# Heavy and light chain changes against an EsaB/YukD family protein

The target is an EsaB/YukD family protein from Lachnospiraceae.

Target sequence: MILTDIYIPSVDEVFDFELDEHAQIKQIIKEIIEMIAKRTKSVSIGHEEDFLLYNMSKKTALREDTTLSLCGVVNGDRLMLI

Starting antibody Fv, heavy and light chains, each numbered sequentially from its first residue: VH: QVQLQESGPGLVKPSETLSLTCTVSGGSSSSDDFIRGWIRQPPGKGLEWIGSIDDSGSTYYNPSLKSRVTISVDTSKNQFSLKMNSMTAADTAVYYCARGFHLEPTYSGPSGWLFFFYWGQGTLVTVSS VL: QSALTQPPSVSGAPGQRVAISCTGSSANIGAGYGVHWYQQLPRTAPKLLIYGTRFRLSGVPDRFSGSQSGTSASLVITGLQPEDEADYFCQSLDSSIGGAVFGTGTKVTVL

In silico complex, binder last:
Amino acid sequence: MILTDIYIPSVDEVFDFELDEHAQIKQIIKEIIEMIAKRTKSVSIGHEEDFLLYNMSKKTALREDTTLSLCGVVNGDRLMLI
Amino acid sequence: QVQLQESGPGLVKPSETLSLTCTVSGGSSSSDDFIRGWIRQPPGKGLEWIGSIDDSGSTYYNPSLKSRVTISVDTSKNQFSLKMNSMTAADTAVYYCARGFHLEPTYSGPSGWLFFFYWGQGTLVTVSS
Amino acid sequence: QSALTQPPSVSGAPGQRVAISCTGSSANIGAGYGVHWYQQLPRTAPKLLIYGTRFRLSGVPDRFSGSQSGTSASLVITGLQPEDEADYFCQSLDSSIGGAVFGTGTKVTVL
């Protein structure tokens, strides 16, 4: 489990997440989108293919077809879902 | 939700200096990761990038304007500013402040994405005697 | 100076497809600096629709899509709606300017 902050510009909020670093990033994006829709009581902020998960601490985009651990994401990294 | 608002004079005399301030309010992030920019649009015409300031304080100016433009930031007030010297009638435009991102994709080469996600409503600046 | 060329106008009937070209150079689009698209409704600020060539912002309908090839990019609007009548600007980085360059703008008219 990795503890990280995720900034989401479309709702302009930072959310704290405990993420499974072995899960696929594509699945992580889907779960974040679903949680935000539930929290804002809206249908959805978009589809997973329309978002990019970006590591703000390392200044690089994260590929959807791999894991956080394989991309070198560590505790305390700041992420952005844009 | 983040909001940007331009403030400053709507009328400037020829040869004088324009001074505009963008105030950023709302939003949950005080992060230094944003690109702050000024863009202008003459009435009925297109968009022209004036310049930007990044989170390190480095400034980037349109070469056509560089000799007379200064952009600065005051993080304590959540503001950034534009000064433009030697104004002429050709500088009459709507001036926008904007905030965005400079992202680095993970594959080959220096392929940065610089784009403006949040925009102010714009303020008309007229240069007239 | 504008470095990205767009057609001044395109038009279509409701339900039709329109495409807006954005032609650049090796200093911008051809260097791999993605293309971003803004919609500007009358008397309003520009609004980002698409960044990084293809990534639609939250709330942008699926009928908007972007692509690029070589030194050019395209914004396609399918199922054209009356509310899509606006000005559209492309934008990229430009290595010779050392900053952002906008397209000349395209007025979309819904007939």

Nothing here has been tested at the bench: the structures, and every effect on binding, are predicted by a model.

## Trial 1: heavy Phe117→Ser / light Ser58→Leu

The baseline is the best design so far, which here is the starting design. In it, heavy Phe117, in CDR-H3, packs against target Pro9 and Ile82. Light Ser58, in CDR-L2, packs on target Ile45 and hydrogen-bonds to its backbone through the side chain.

Introducing heavy Phe117→Ser / light Ser58→Leu is predicted to lower binding to the target. The baseline stays. Heavy Ser117 has no lasting target contact, while light Leu58 packs on target Ser10 and Ile45 without the hydrogen bond. Heavy Arg99 gains a salt bridge with target Asp12 and heavy Tyr107 packs on target Ala61, but light Arg56 no longer packs on target Asp50. A likely reason is that serine is too small and polar to replace phenylalanine on a greasy patch, though the pair leaves the blame unassigned.

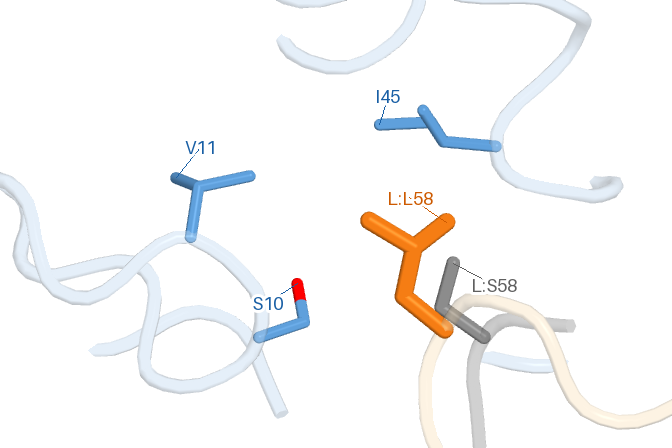
Close-up of light Ser58→Leu with target Ser10, Val11 and Ile45; the old side chain is gray, the new one orange and the target's residues blue. Each close-up shows one of several predicted models, with close polar atoms joined by dashes; the discussion ignores those that don't recur across predictions.

## Trial 2: heavy Ser28→Val / light Gly98→Asn

Heavy Ser28, in CDR-H1, hydrogen-bonds through its side chain to the backbone of target Asp12. Light Gly98, in CDR-L3, has no steady target contact.

For the heavy Ser28→Val / light Gly98→Asn variant, we'd expect binding to be about on par with the baseline's, so the baseline stays. Heavy Val28 packs on target Tyr7, Asp12 and Glu13; light Asn98 still reaches nothing steadily. Perhaps the valine's nonpolar packing makes up for the lost hydrogen bond.

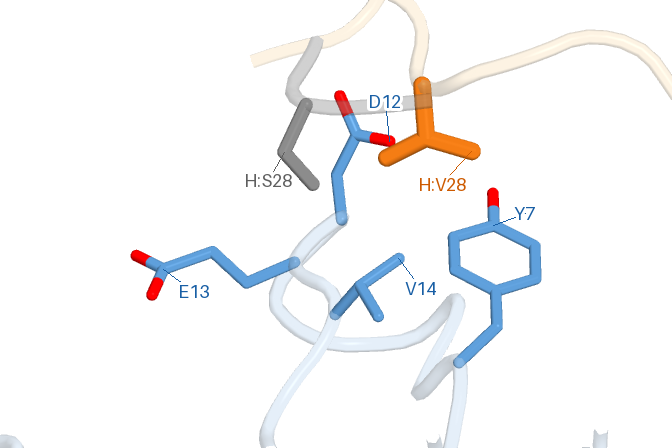
Close-up of heavy Ser28→Val with target Tyr7, Asp12, Glu13 and Val14.

## Trial 3: heavy Arg99→Gln / heavy Tyr118→Glu

Both residues lie in CDR-H3. Heavy Arg99 makes no steady target contact in the baseline. Heavy Tyr118 uses its side chain to hydrogen-bond to target Tyr7 and to the backbone of target Pro9.

Heavy Arg99→Gln / heavy Tyr118→Glu is predicted to be roughly binding-neutral, and the baseline stays. Heavy Gln99 remains out of contact, and heavy Glu118 only grazes target Tyr7. Heavy Phe101 also stops packing on target Tyr7. Against those losses, the backbone of heavy Ser28 hydrogen-bonds to target Asp12, and heavy Asp55 forms a salt bridge with target Lys59. These new polar contacts may offset what the tyrosine gave up.

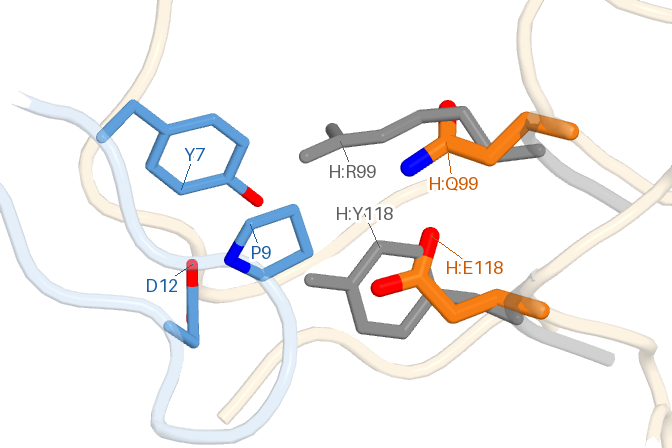
Close-up of heavy Tyr118→Glu and heavy Arg99→Gln with target Tyr7, Pro9 and Asp12.

## Trial 4: heavy Phe101→Ser / heavy Phe115→Tyr

Two more CDR-H3 positions change. Heavy Phe101 packs on target Tyr7, Pro9, Met80 and Ile82. Heavy Phe115 packs on target Ile82.

Against the target, the heavy Phe101→Ser / heavy Phe115→Tyr variant is predicted to perform far worse than the baseline, which stays. The model no longer places the complex reliably, so no new contacts can be read for either residue. Losing the large aromatic side chain at heavy 101 is a plausible cause, since serine cannot cover the same nonpolar surface. The tyrosine's share remains unknown.

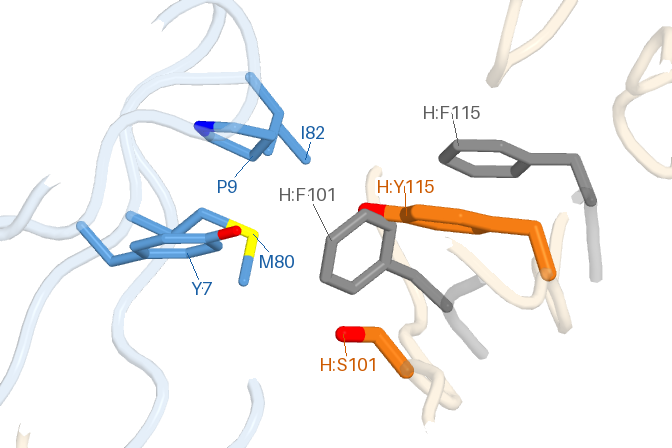
Close-up of heavy Phe101→Ser and heavy Phe115→Tyr with target Tyr7, Pro9, Met80 and Ile82.

## Trial 5: heavy Asp55→Phe / heavy Thr106→Ile

Heavy Asp55, in CDR-H2, has no steady target contact in the baseline. Heavy Thr106, in CDR-H3, makes only slight contact with target Thr60 and Ala61.

Introducing heavy Asp55→Phe / heavy Thr106→Ile is predicted to leave binding to the target about intact, so the baseline stays. Heavy Phe55 comes only marginally near target Lys59, while heavy Ile106 packs on target Ala61. Light Tyr51 also adds packing on target Leu52. Both positions sit at the margin of the interface, which may be why larger nonpolar side chains change so little.

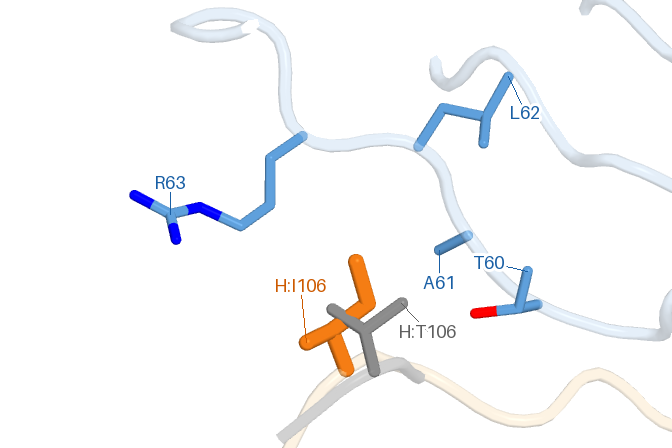
Close-up of heavy Thr106→Ile with target Thr60, Ala61, Leu62 and Arg63.

## Trial 6: heavy Ser28→Asn / light Tyr51→Glu

Heavy Ser28 hydrogen-bonds to the backbone of target Asp12. Light Tyr51, a framework residue, packs on target Ile82 and hydrogen-bonds to its backbone through the side chain.

For the heavy Ser28→Asn / light Tyr51→Glu variant, we'd expect binding to be far weaker than the baseline's. The baseline stays. The predicted complex is too uncertain to show what either new residue touches. A charged glutamate is a poor substitute for an aromatic ring beside target Ile82, which may explain the drop, but this trial does not separate the two changes.

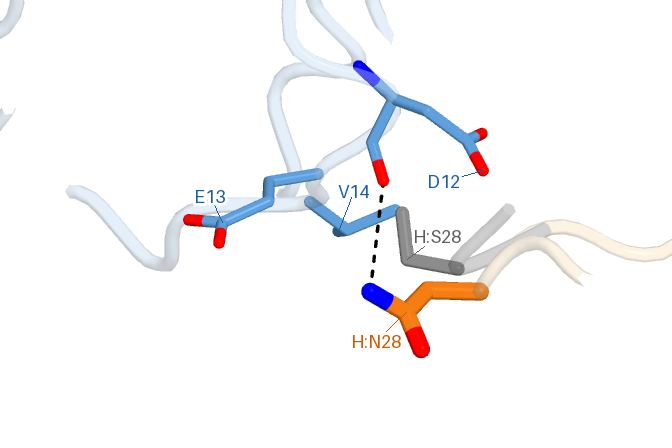
Close-up of heavy Ser28→Asn with target Asp12, Glu13 and Val14.

## Trial 7: heavy Gly27→Phe / heavy Asp33→Pro

Both residues are in CDR-H1. The backbone of heavy Gly27 hydrogen-bonds to target Asp12, and heavy Asp33 packs on target Met56.

Heavy Gly27→Phe / heavy Asp33→Pro is a predicted loss for binding, and the baseline stays. Heavy Phe27 only brushes target Tyr7 and Asp12, whereas heavy Pro33 still packs on target Met56. Heavy Ser28 gains hydrogen bonds to target Asp12 through both backbone and side chain, and heavy Thr106 gains one to the backbone of target Ala61. Yet heavy Val2 loses its backbone hydrogen bond to target Asp12, heavy Phe101 its packing on target Tyr7, and heavy Leu103 its packing on target Met80. The lost nonpolar packing may outweigh the new polar contacts.

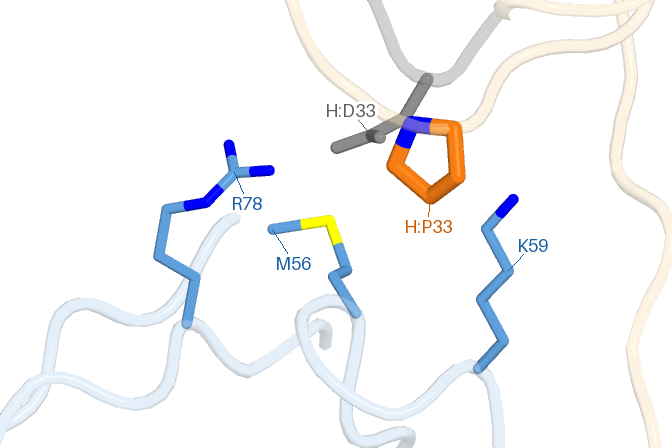
Close-up of heavy Asp33→Pro with target Met56, Lys59 and Arg78.

## Trial 8: heavy Ser28→Asn / heavy Phe34→Val

Heavy Ser28 again starts with its hydrogen bond to the backbone of target Asp12. Heavy Phe34, also in CDR-H1, packs on target Tyr7.

Against the target, the heavy Ser28→Asn / heavy Phe34→Val variant is predicted to perform about on par with the baseline, which stays. Heavy Asn28 packs on target Asp12 and hydrogen-bonds to it through its backbone. Heavy Val34 has no steady target contact, but heavy Phe117 adds packing on target Ser10. Asparagine at heavy 28 is therefore tolerated in this pairing, which shifts suspicion for Trial 6 towards light Glu51 without proving it.

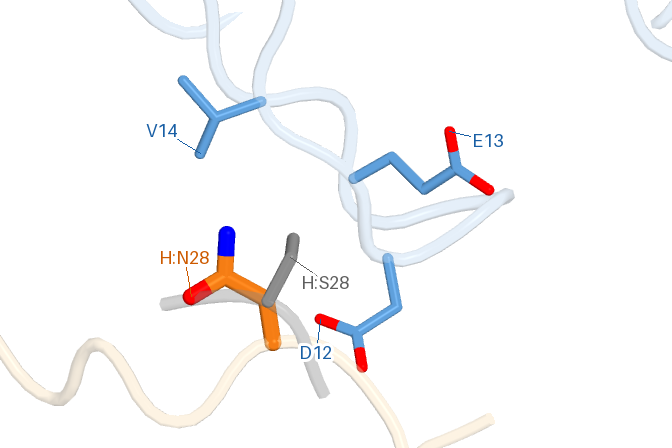
Close-up of heavy Ser28→Asn with target Asp12, Glu13 and Val14.

## Trial 9: heavy Pro105→Ile / light Phe55→Tyr

Heavy Pro105, in CDR-H3, lightly touches target Ala61. Light Phe55, in CDR-L2, packs on target Phe51 and Leu52.

Introducing heavy Pro105→Ile / light Phe55→Tyr is predicted to raise binding to the target, and this variant becomes the new baseline. Heavy Ile105 makes slight contact with target Leu52 and Ala61. Light Tyr55 keeps both of its packing partners and adds target Asp50, while the side chain of light Arg54 hydrogen-bonds to the backbone of target Glu49. Tyrosine is both aromatic and polar, which may suit a patch where nonpolar residues adjoin an acid. The isoleucine's share is not isolated.

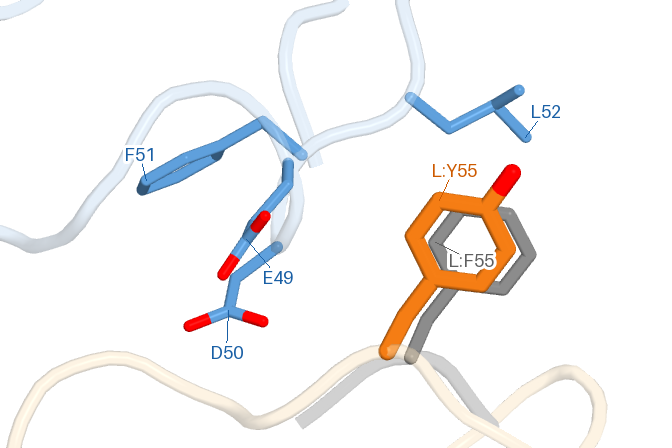
Close-up of light Phe55→Tyr with target Glu49, Asp50, Phe51 and Leu52.

## Trial 10: heavy Ser28→Asp / heavy Leu103→Pro

In the new baseline, heavy Ser28 makes only slight contact with target Asp12 and Val14. Heavy Leu103, in CDR-H3, packs on target Tyr54 and Met80.

For the heavy Ser28→Asp / heavy Leu103→Pro variant, we'd expect binding to be far weaker than the baseline's. The baseline stays. No trustworthy placement of the complex emerges, so the new contacts are unknown. Aspartate would bring negative charge towards target Asp12, and proline would replace a leucine that packs well; either could contribute.

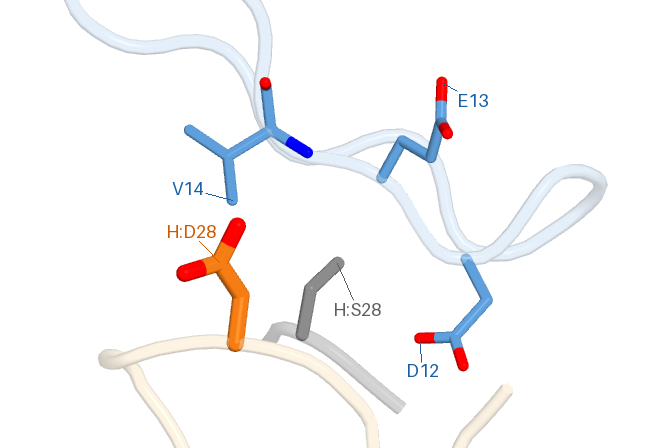
Close-up of heavy Ser28→Asp with target Asp12, Glu13 and Val14.

## Trial 11: heavy Ser28→Arg / light Arg56→Tyr

Heavy Ser28 still has only its slight contact with target Asp12 and Val14. Light Arg56, in CDR-L2, packs on target Asp50 and forms a salt bridge with it.

Heavy Ser28→Arg / light Arg56→Tyr is a predicted loss for binding, and the baseline stays. Heavy Arg28 packs on target Tyr7 and Val14. Light Tyr56 still packs on target Asp50, but the salt bridge is gone. Heavy Thr106 gains a hydrogen bond to target Thr60 and light Tyr51 packs on target Leu52; heavy Asp32 loses a salt bridge with target Arg78, and light Tyr55 its packing on target Asp50. A neutral tyrosine cannot balance the aspartate's charge, which may account for part of the loss.

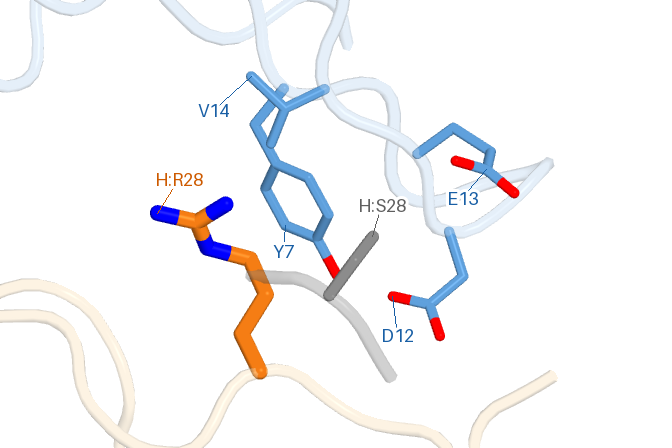
Close-up of heavy Ser28→Arg with target Tyr7, Asp12, Glu13 and Val14.

## Trial 12: heavy Ser28→Val / heavy Pro110→Glu

Heavy Ser28 is the same lightly engaged residue as before. Heavy Pro110, in CDR-H3, has no steady target contact.

Against the target, the heavy Ser28→Val / heavy Pro110→Glu variant is predicted to perform better than the baseline, and it becomes the new one. Heavy Val28 packs on target Glu13 and Val14, heavy Ile105 packs on target Ala61, and heavy Thr106 hydrogen-bonds to target Thr60. Heavy Glu110 still touches nothing steadily, so the contacts do not show what it contributes. Valine's nonpolar side chain may suit target Val14, although the same change was neutral in Trial 2 with another partner and an earlier baseline.

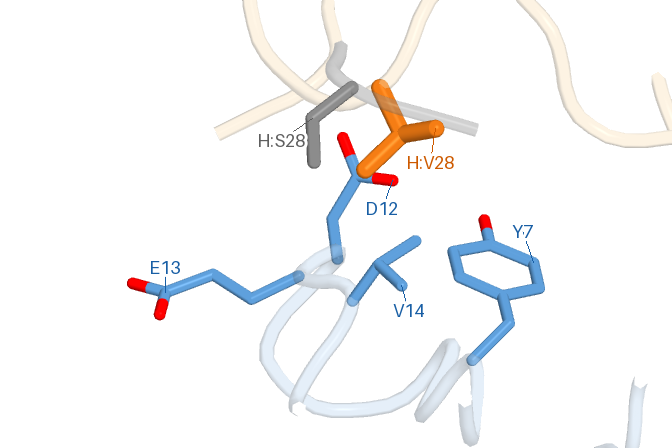
Close-up of heavy Ser28→Val with target Tyr7, Asp12, Glu13 and Val14.

## Trial 13: light Arg54→Glu / light Arg56→Ile

Both arginines are in CDR-L2. The side chain of light Arg54 hydrogen-bonds to the backbone of target Glu49; light Arg56 packs on target Asp50 and forms a salt bridge with it.

Introducing light Arg54→Glu / light Arg56→Ile is predicted to lower binding to the target, so the baseline stays. Light Glu54 and light Ile56 each have only slight contact with target Asp50. Heavy Asp33 gains a salt bridge with target Arg78, but heavy Ile105 no longer packs on target Ala61, nor heavy Tyr107 on target Leu62. Removing two positive charges beside target Glu49 and Asp50 probably hurts.

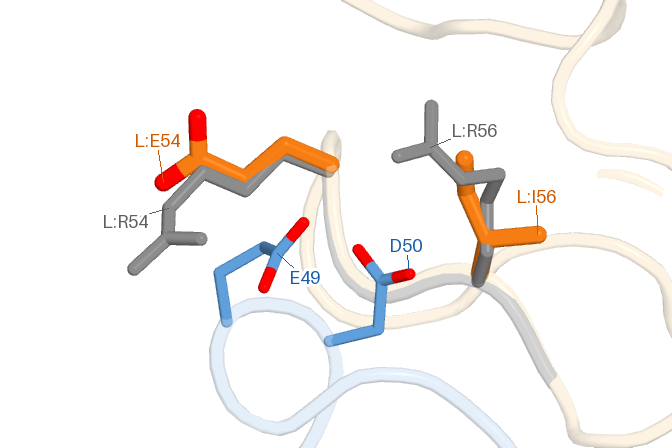
Close-up of light Arg56→Ile and light Arg54→Glu with target Glu49 and Asp50.

## Trial 14: heavy Gly27→Ser / light Arg56→Asn

Heavy Gly27 has a slight contact with target Asp12 in this baseline. Light Arg56 holds target Asp50 by packing and a salt bridge.

For the heavy Gly27→Ser / light Arg56→Asn variant, we'd expect binding to be weaker than the baseline's, and the baseline stays. Heavy Ser27 keeps the same slight contact, while light Asn56 scarcely meets target Asp50. Heavy Val28 gains packing on target Asp12, but heavy Asp32 loses its salt bridge with target Arg78. Asparagine is polar yet uncharged, so the lost charge pairing is a likely contributor.

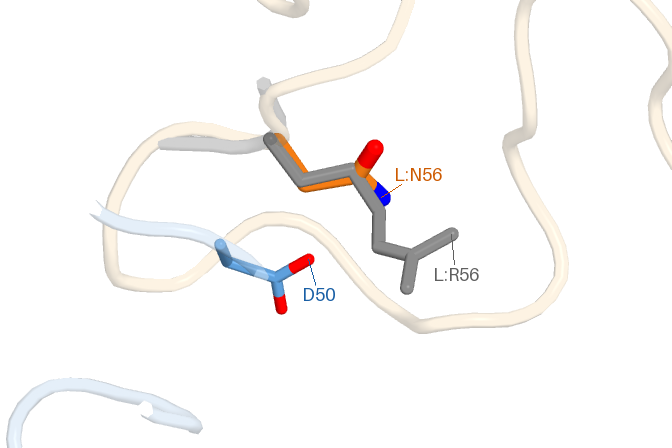
Close-up of light Arg56→Asn with target Asp50.

## Trial 15: heavy His102→Ser / heavy Phe117→Tyr

Both residues are in CDR-H3. Heavy His102 touches target Tyr54 only lightly, and heavy Phe117 packs on target Pro9 and Ile82.

Heavy His102→Ser / heavy Phe117→Tyr is a predicted gain for binding, and the variant becomes the new baseline. Heavy Ser102 has no steady target contact. Heavy Tyr117 keeps the packing on target Pro9 and Ile82 and adds a side-chain hydrogen bond to the backbone of target Ser10. Heavy Val28 now packs on target Asp12 and hydrogen-bonds to it through its backbone, and heavy Ser29 hydrogen-bonds to target Arg78. Some contacts go: the heavy Val2 backbone hydrogen bond to target Asp12, the heavy Asp32 salt bridge with target Arg78, and heavy Phe101 packing on target Tyr7. Tyrosine's ring and added polarity plausibly help, though the serine came with it.

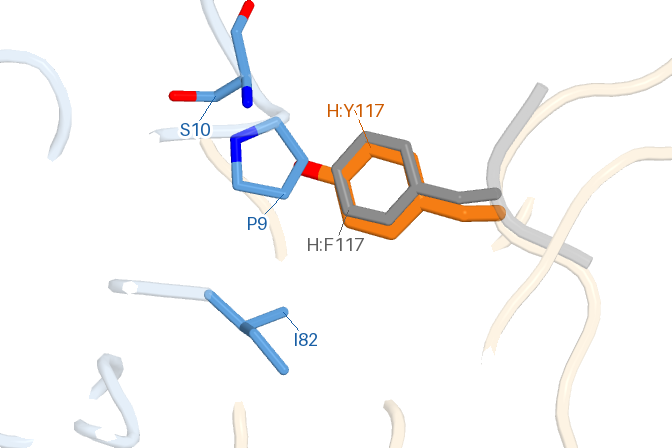
Close-up of heavy Phe117→Tyr with target Pro9, Ser10 and Ile82.

## Trial 16: heavy Leu103→Tyr / heavy Ile105→Met

In this baseline, heavy Leu103 packs on target Tyr54 and Ile82, and heavy Ile105 lightly touches target Leu52 and Ala61.

Against the target, the heavy Leu103→Tyr / heavy Ile105→Met variant is predicted to perform far worse than the baseline, which stays. Heavy Tyr103 packs on target Leu52, Tyr54 and Ala61, and heavy Met105 packs on target Ala61. The backbones of heavy Gln1 and Val2 gain hydrogen bonds to target Asp12, while heavy Val28 loses its own and shifts its packing from target Asp12 to Val14. Contact with target Ile82 through heavy 103 is lost, but the contacts as a whole do not explain so large a drop.

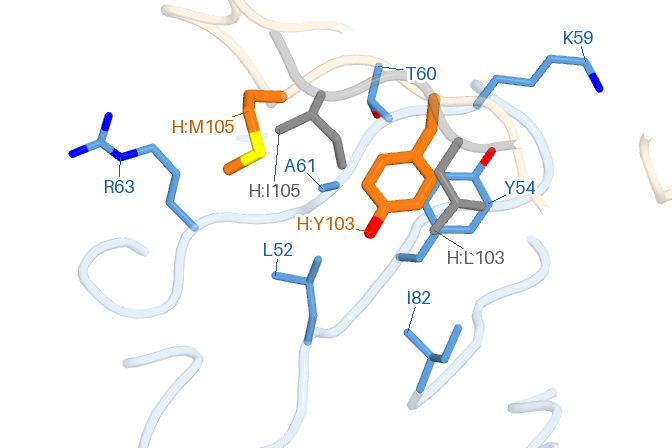
Close-up of heavy Leu103→Tyr and heavy Ile105→Met with target Leu52, Tyr54, Lys59, Thr60, Ala61, Arg63 and Ile82.

## The final design and what this target wants

The best design overall is the Trial 15 variant, predicted to bind far more strongly than the starting design. It carries heavy Ser28→Val, His102→Ser, Pro105→Ile, Pro110→Glu and Phe117→Tyr, with light Phe55→Tyr.

Final design, heavy and light chains: VH: QVQLQESGPGLVKPSETLSLTCTVSGGVSSSDDFIRGWIRQPPGKGLEWIGSIDDSGSTYYNPSLKSRVTISVDTSKNQFSLKMNSMTAADTAVYYCARGFSLEITYSGESGWLFFYYWGQGTLVTVSS VL: QSALTQPPSVSGAPGQRVAISCTGSSANIGAGYGVHWYQQLPRTAPKLLIYGTRYRLSGVPDRFSGSQSGTSASLVITGLQPEDEADYFCQSLDSSIGGAVFGTGTKVTVL

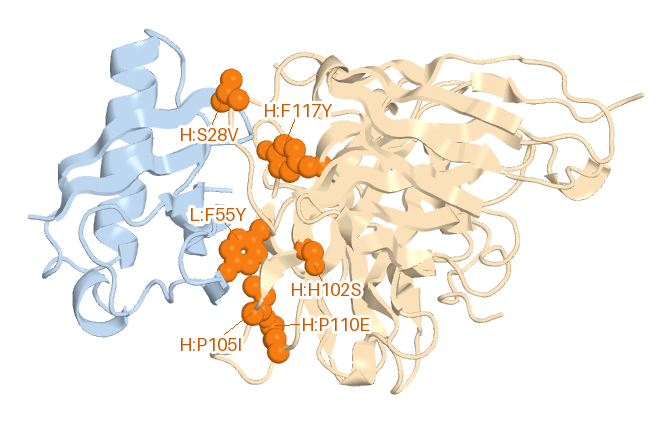
The whole final complex, with the target pale blue, the binder pale orange, and the side chains that differ from the start shown as orange spheres.

The predictions favor a nonpolar and aromatic core from CDR-H3. Heavy Phe101 packs on target Pro9 and Met80, heavy Leu103 on target Tyr54 and Ile82, and heavy Tyr117 on target Pro9 and Ile82. Serine at heavy 101, and either proline or tyrosine at heavy 103, appeared only in variants with large predicted losses, so both original residues are best kept. At heavy 117 an aromatic side chain looks right: tyrosine came with a gain, serine with a loss. Each of these changes had a partner, so the lessons are strong hints, not proof.

The light chain should meet target Asp50 with positive charge. Tyrosine, isoleucine and asparagine at light 56 all accompanied predicted losses, which makes arginine the safest choice there. Beside it, light Tyr55 suits the mixed surface of target Asp50, Phe51 and Leu52. Light Tyr51 is worth keeping against target Leu52 and Ile82, and a glutamate there is a risk.

Near target Asp12, heavy 28 is more forgiving. Valine is carried in the best design and asparagine was tolerated once, but aspartate came with a large predicted loss and arginine with a plain one, each alongside another suspect change. Heavy Gly27 is also better left alone, since both of its replacements sat in weaker variants.

Not every contact matters equally. Changes at heavy Phe34 and Tyr118 removed contacts at little predicted cost, so a contact alone does not show that a residue is essential.